The binder covered a mixed surface on chromosome segregation in meiosis protein 2 from Candida glabrata: the edge of a β-strand and the helices beside it, where isoleucine and tyrosine side chains lay among polar and charged ones. The binder itself was a 68-residue miniprotein with both helices and strands.

Target sequence: MPPKRYDDLSLLTLWPVAPDIDLAQYIYQFLTSEVGTQTEKEVYFTDSINSFPIHQLQELVNESNQSIYENIKINTALDLHELSSIIKKNTESLILKKIQNKKTNDLKPFQILSVINGLDVMFRSTLVSFTNEQAHLMLRDVMLRLRQVCNEYDCSPLTFKIILLFNRSDVMELLPKQRHSAAHQQKKMKYNNAMEGNSVGEFVGKYYCDEVAQ

Starting binder sequence: SNLDSLDRALLAAQALRRALKRRGISVDEIVLRLIPGTNYINVILLPSDGREIVAARADPSRDDGRSR

Structure prediction before any mutation:
């Protein structure tokens, strides 16, 4: 199930993603909602695997709304260090926008949807150059920075909400379904990482997200 | 026209970003800009401290047959 629409979306949501078409539809609906209003909208899409669903988005965009492409910023982060750098730059851009709005007395709503895909890949890539303990601290720092940004921009006119994408199979322990699950039967085959036996997605969903889209 | 599909243009931009990174040039963002008066899109790399680089130009209506 996709997350709620932006106005009802939690500040930090984990989405166990299935098909690219559902992601493209969500992005399209966000960017095209309230057509004719003065609400500005922007998508930040950050990933490690070049997964932006451009083909599926093209199937939704028609000749009358081609300008929505200009509201998409695509960032690539191969590891947690690069992700931290991108978050810092995004934060600096928000600070500048807030200052500019204050100077011009601009109260027009501006909604930012930040989508991050491949955080588990970024963590694994970080382990190439850093210890498990270092990578864990870097992940915690990234998550705290993301929470801080969301909390700072929780009120109009400038809002910032985050969706973290993970494979459904990697976050099954966060899901409320009662399965006689492979997870219970694989307790002896637990994830062997520094995160209390959790996968990256389970760890961030458990400790840092407001909800999991179901 | 000899413009790429948007899918191919985005792939080309990502390849250029990786090549620049190997040379020590960090590219933080890829943005899409509609060329005024056309339906064509520039796929632009935004280096953290450099000038914008047009990586590819795309016709979003074009189907290159490889996106399926």
């Amino acid at each position: 199930m996709p997350p709620k629409r932006y106005d009802d979306l939690s500040l930090l949501t984990l989405w166990p993603v299935a098909p690219d078409i559902d992601l493209a539809q969500y992005i399209y609906q966000f960017l095209t909602s309230e057509v004719g209003t003065q609400t500005e909208k922007e998508v930040y899409f950050t990933d490690s695997i070049n997964s932006f669903p451009i083909h599926q988005l093209q199937e939704l965009v028609n000749e009358s709304n081609q300008s929505i492409y200009e509201n998409i910023k695509i960032n690539t982060a191969l590891d947690l260090h690069e992700l931290s750098s991108i978050i810092k730059k995004n934060t600096e851009s928000l600070i500048l926008k807030k200052i500019q709005n204050k100077k011009t007395n601009d109260l027009k709503p501006f909604q930012i949807l930040s989508v991050i895909n491949g955080l588990d890949v970024m963590f694994r890539s970080t382990l190439v150059s850093f210890t498990n303990e270092q990578a864990h601290l870097m992940l915690r720092d990234v998550m705290l920075r993301l929470r801080q940004v969301c909390n700072e921009y929780d009120c109009s006119p400038l809002t910032f909400k985050i969706i973290l994408l993970f494979n459904r199979s990697d976050v099954m322990e966060l899901l409320p379904k009662q399965r006689h699950s492979a997870a219970h039967q694989q307790k002896k085959m637990k994830y062997n990482n520094a995160m209390e036996g959790n996968s990256v997605g389970e760890f961030v969903g458990k400790y840092y997200c407001d909800e999991v889209a179901q | 026209s000899n413009l790429d599909s948007l899918d191919r243009a985005l792939l080309a931009a990502q390849a250029l970003r990786r090549a620049l990174k190997r040379r020590g040039i960090s590219v933080d963002e890829i943005v899409l800009r509609l060329i005024p008066g056309t339906n064509y899109i520039n796929v632009i790399l935004l280096p953290s401290d450099g000038r914008e680089i047009v990586a590819a130009r795309a016709d979003p209506s074009r189907d290159d047959g490889r996106s399926r």

All structures and binding effects described here were computed, and experiments would be needed to confirm them. Each step made substitutions in the incumbent, the best design up to that point.

## Step 1: Q14L/L34H

Q14, in the binder's first helix, hydrogen-bonded to target N50 and T76. L34, in its first strand, lay against target E70 and bonded to it through the backbone. With Q14L/L34H introduced, the predicted verdict for binding was a large impairment.

The variant could not be placed reliably on the target. Leucine cannot make glutamine's side-chain hydrogen bonds, and histidine is more polar than leucine, so either change could have been responsible. The starting design remained the incumbent.

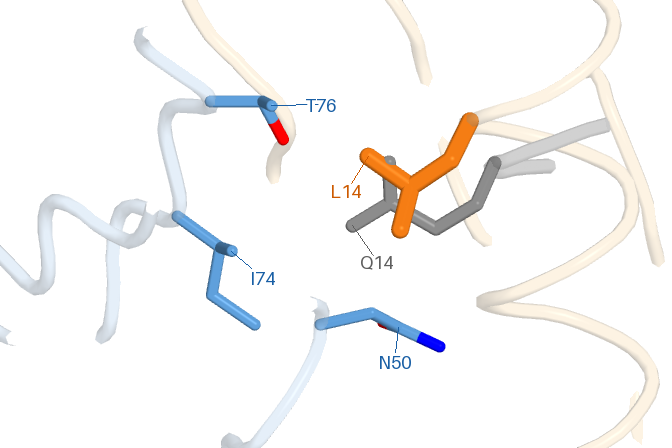
Q14L beside target N50, I74 and T76, with the old side chain in gray, the new one in orange and target residues in blue. Dashes in these pictures mark polar contacts in a single prediction; the text follows the consensus of the predictions, so the two can differ.

## Step 2: E29N/S67Q

Binder E29, in the first strand, rested on target K73, while S67, in the second helix, touched target H55 and made a backbone hydrogen bond to it. In predicted binding, E29N/S67Q underperformed the incumbent.

No dependable binding geometry emerged. The shorter asparagine may have reached K73 less well, but its effect could not be separated from that of S67Q.

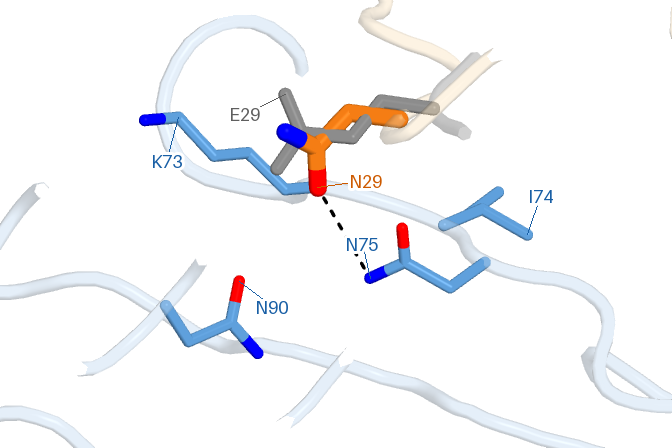
E29N with target K73, I74, N75 and N90.

## Step 3: R62S/R68H

Binder R62, in the second helix, only grazed target Q58, and the terminal R68 had no lasting partner. R62S/R68H was predicted to render the binder less potent than the incumbent.

Neither new residue held on to the target. Elsewhere, binder D7, R17 and E29 gained polar contacts with target H55, T76 and K73, respectively, while L10 lost its packing on target I74 and L34 on E70. That exchange may have been unfavorable, though its link to the substitutions was unclear.

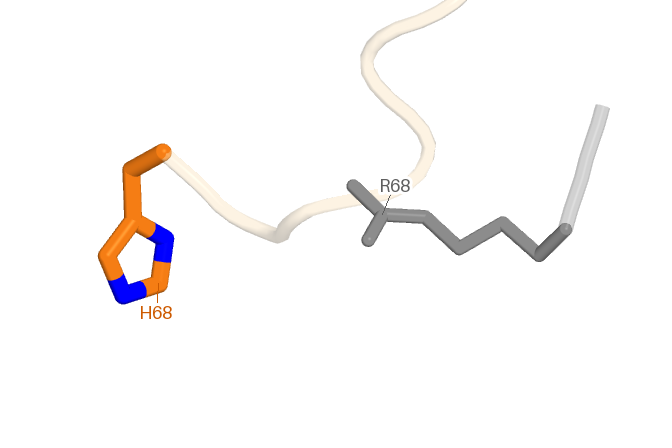
R68H, with the old binder laid onto the new pose and no target residue near enough to draw.

## Step 4: L6T/R68K

L6, in the binder's first helix, nestled against target I54, Q58 and Y69, whereas R68 was unengaged. Introducing L6T/R68K sharply lowered the predicted affinity.

The binder's position became uncertain. Because lysine preserved the terminal charge, the likelier cause was threonine, which is small and polar for a largely hydrophobic patch.

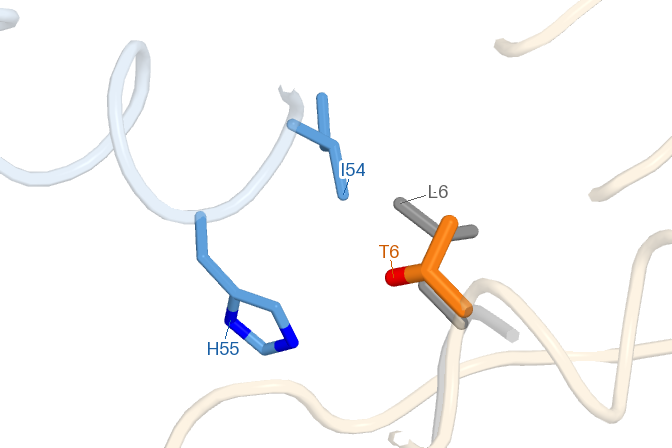
L6T near target I54 and H55, with the old binder laid onto the new pose.

## Step 5: Q14N/S67T

Binder Q14 bridged target N50 and T76, and S67 sat against target H55. Relative to the incumbent, Q14N/S67T weakened the modelled association.

N14 still touched N50 but lacked the hydrogen bonds, and T67 made no persistent contact. Binder D7 and L34 also lost their packing on target I54 and E70. An amide one carbon shorter may have fallen short of its partners, although S67T could have shared the blame.

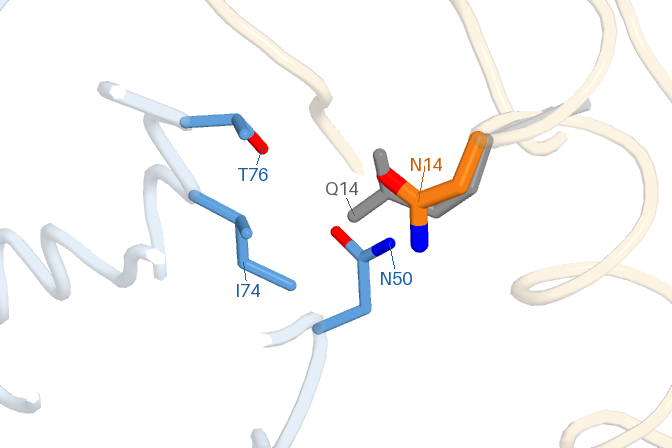
Q14N with target N50, I74 and T76.

## Step 6: D7S/S67R

D7, in the binder's first helix, lay against target I54, and S67 contacted target H55. With D7S/S67R introduced, the computed verdict was an improvement, and this variant became the incumbent.

S7 only brushed target I54, H55 and Q58, and R67 found no stable partner. Binder D4 gained a hydrogen bond to H55, while P60 lost its backbone bond to Q58. Removing a carboxylate from beside the hydrophobic I54 plausibly helped, but neither substitution was tested alone.

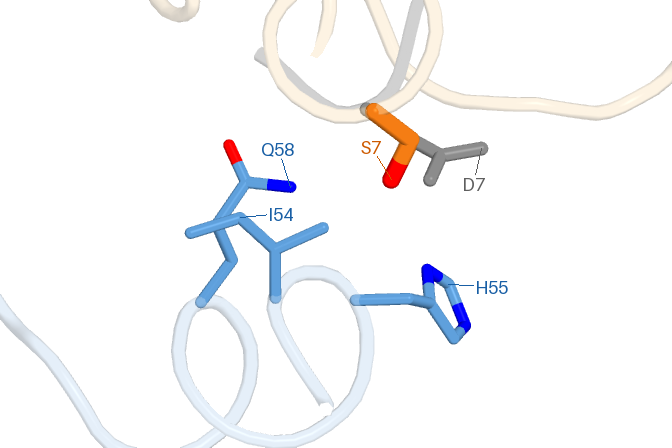
D7S with target I54, H55 and Q58.

## Step 7: I30L

Binder I30 joined the first strand to the target's strand through backbone hydrogen bonding with I74. I30L underperformed the incumbent by a wide margin in predicted binding.

No trustworthy arrangement of the complex remained. Leucine offers the same backbone groups, but β-branched isoleucine favors strand geometry more strongly and may have held those groups in position for pairing.

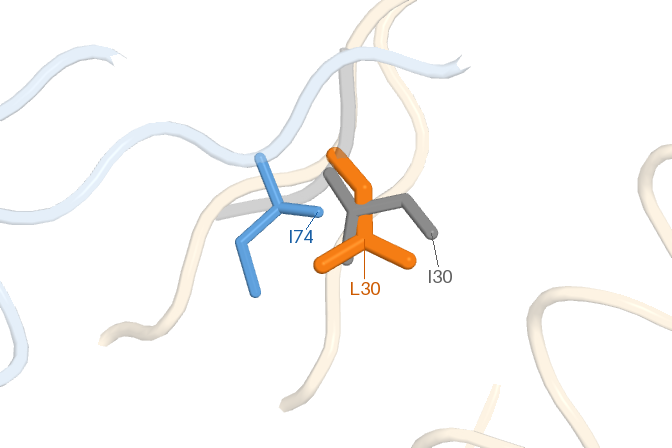
I30L with target I74.

## Step 8: E29Q

Binder E29, next to that strand pairing, leaned on target K73. E29Q was predicted to make the binder more potent than the incumbent, and it was carried forward.

Q29 kept the contact with K73, and the neighboring binder D28 gained a backbone hydrogen bond to target N75. A negative charge was evidently unnecessary despite the nearby lysine. Glutamine retained glutamate's reach, unlike the asparagine of step 2, and may have let the strands settle together more closely.

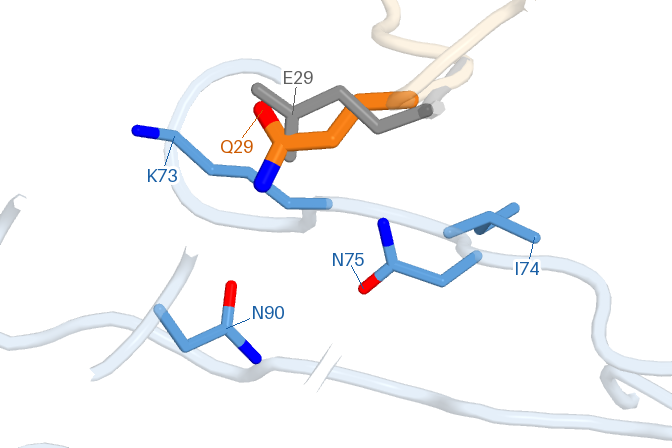
E29Q with target K73, I74, N75 and N90.

## Step 9: L6V/R68L

Binder L6 occupied the patch formed by target I54, Q58 and Y69, and in this incumbent R68 formed a salt bridge with target E63. Introducing L6V/R68L greatly lowered the expected affinity.

The binder adopted a different pose, with V6 against target N50 and L68 making no sustained contact. As in step 4, a shorter, β-branched residue seemed unable to replace L6. Both steps also altered R68, however, and here its salt bridge was lost.

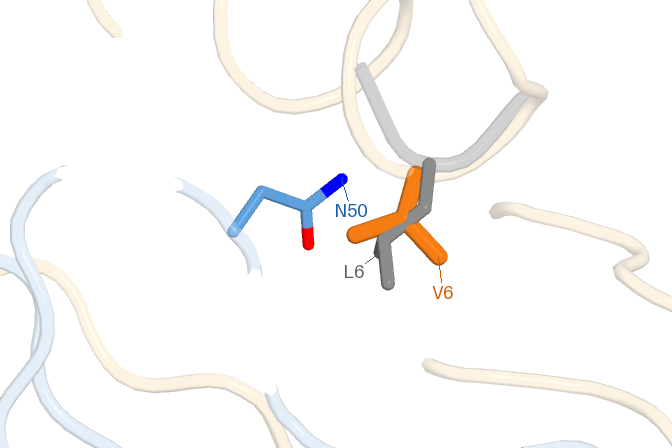
L6V near target N50, with the old binder laid onto the new pose.

## Step 10: R67F

Binder R67 made only glancing contact with target Q58. Relative to the incumbent, R67F severely weakened the predicted association.

F67 settled against target E63. Binder D4 and L6 lost contacts with Q58, and D28 lost its backbone bond to N75, although R17, Q29 and P60 gained contacts with target T76, N75 and Q58. An aromatic ring probably suited the acidic E63 neighborhood less well than arginine and may have shifted the wider interface.

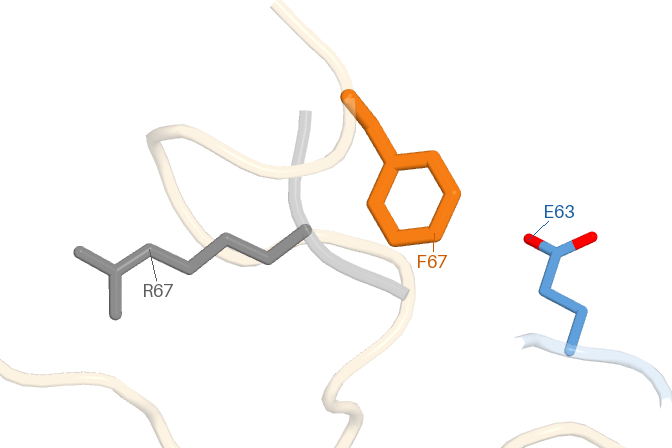
R67F near target E63, with the old binder laid onto the new pose.

## Step 11: D4N/S26N

D4, in the binder's N-terminal loop, hydrogen-bonded to target H55 and Q58. S26, in the loop before the first strand, had no regular contact. With D4N/S26N introduced, the predicted verdict was a slight improvement, and both substitutions entered the incumbent.

N4 packed against and hydrogen-bonded to H55 and Q58, with its own backbone and that of H55 now taking part. Binder L6 added a backbone bond to Q58, and P60 came to rest on the same residue. N26 stayed unengaged. The neutral amide at position 4, able to donate as well as accept hydrogen bonds, may have helped, but its contribution was not isolated.

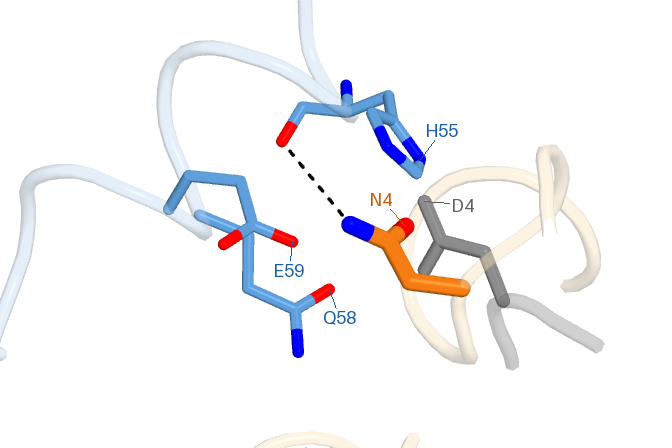
D4N with target H55, Q58 and E59.

## Step 12: K21R

K21, in the binder's first helix, formed a salt bridge with target E82. In computed binding, K21R underperformed the incumbent.

R21 kept the bridge and also packed against E82. Binder S7, Q14 and P60 gained contacts with target H55, T76 and Q58, but N4 lost its hydrogen bonds to H55. The bulkier arginine may have nudged the helix at the expense of its far end.

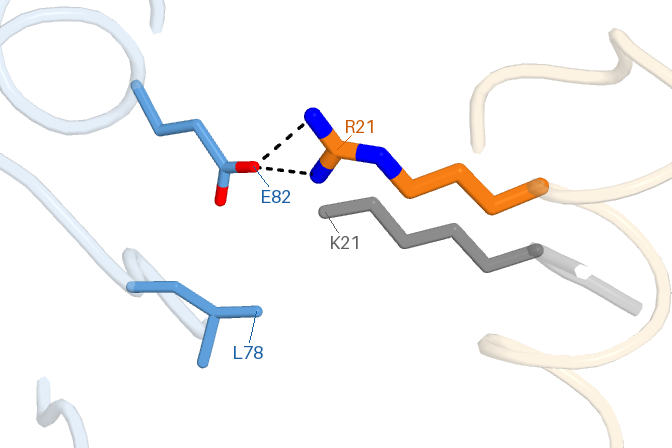
K21R with target L78 and E82.

## Step 13: Q29E/L32Y

Along the binder's first strand, Q29 touched target K73 and L32 touched target Y69. Q29E/L32Y was predicted to leave the binder far less potent than the incumbent.

E29 stayed on K73, and Y32 pressed against target I54, Y69, I72 and I74. Binder Q14, I30 and P60 gained contacts, while N4 again lost its hydrogen bonds to H55. Q29E reversed an earlier gain, and tyrosine may have added to the cost by crowding a hydrophobic space with a larger, hydroxyl-bearing side chain.

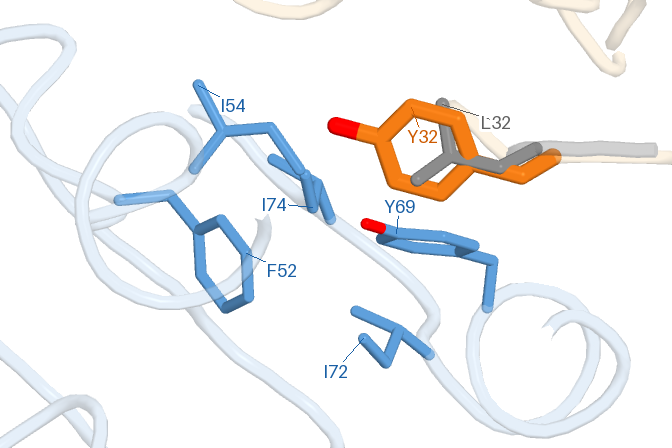
L32Y with target F52, I54, Y69, I72 and I74.

## Step 14: N2D/N4D

In the binder's N-terminal loop, N2 skimmed target H55, while N4 was closely engaged with H55 and Q58. Introducing N2D/N4D kept the predicted affinity about the same, and the incumbent was retained.

D2 had no consistent contact, and D4 still hydrogen-bonded to H55 and Q58. The backbone bond from binder L6 to Q58 and the packing of P60 there disappeared. The extra contacts seen with N4 thus seemed worth little, unless N2D offset their loss.

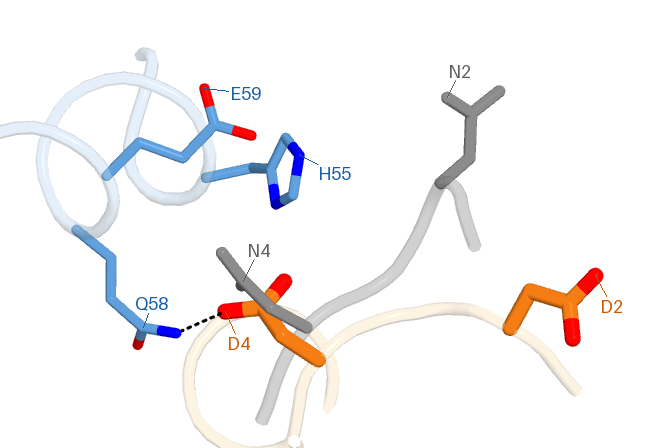
N4D and N2D with target H55, Q58 and E59.

## The resulting design

The best design overall came from step 11 and carried D4N/D7S/S26N/E29Q/S67R. Its predicted binding was far better than that of the start, and its interface was modelled with confidence.

Final binder sequence: SNLNSLSRALLAAQALRRALKRRGINVDQIVLRLIPGTNYINVILLPSDGREIVAARADPSRDDGRRR

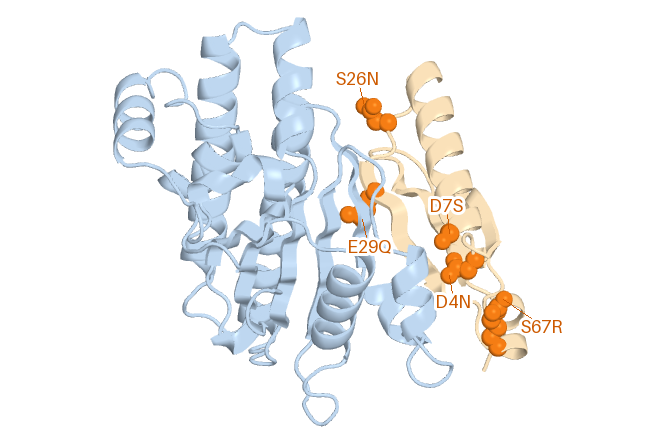
The whole final complex, with the target in pale blue, the binder in pale orange and side chains that differ from the start as orange spheres.

## What the predictions favored

The predictions favored a paired strand beside a compact aliphatic core. Binder I30 paired with target I74, flanked by backbone bonds from D28 to target N75 and from L34 to target E70. Binder L6, L10, L32 and I41 covered target I54, Y69 and I74. The case for isoleucine at position 30 was direct, whereas that for leucine at 6 and 32 rested on paired substitutions.

Around this core, the favored binder residues were glutamine at 29 against target K73, lysine at 21 against E82 and probably glutamine at 14 against N50. Either asparagine or aspartate appeared to serve at position 4 for hydrogen bonding to H55 and Q58. Serine at 7 and arginine at 67 were favored as a pair.

The clearest substitutions to avoid were I30L, R67F and, less severely, K21R. Shortening L6, replacing Q14 or R68, and introducing L32Y or L34H were also suspect, though each was tried only alongside another change. Added contacts did not reliably improve predicted binding, particularly when those with target H55 or Q58 were disturbed in exchange.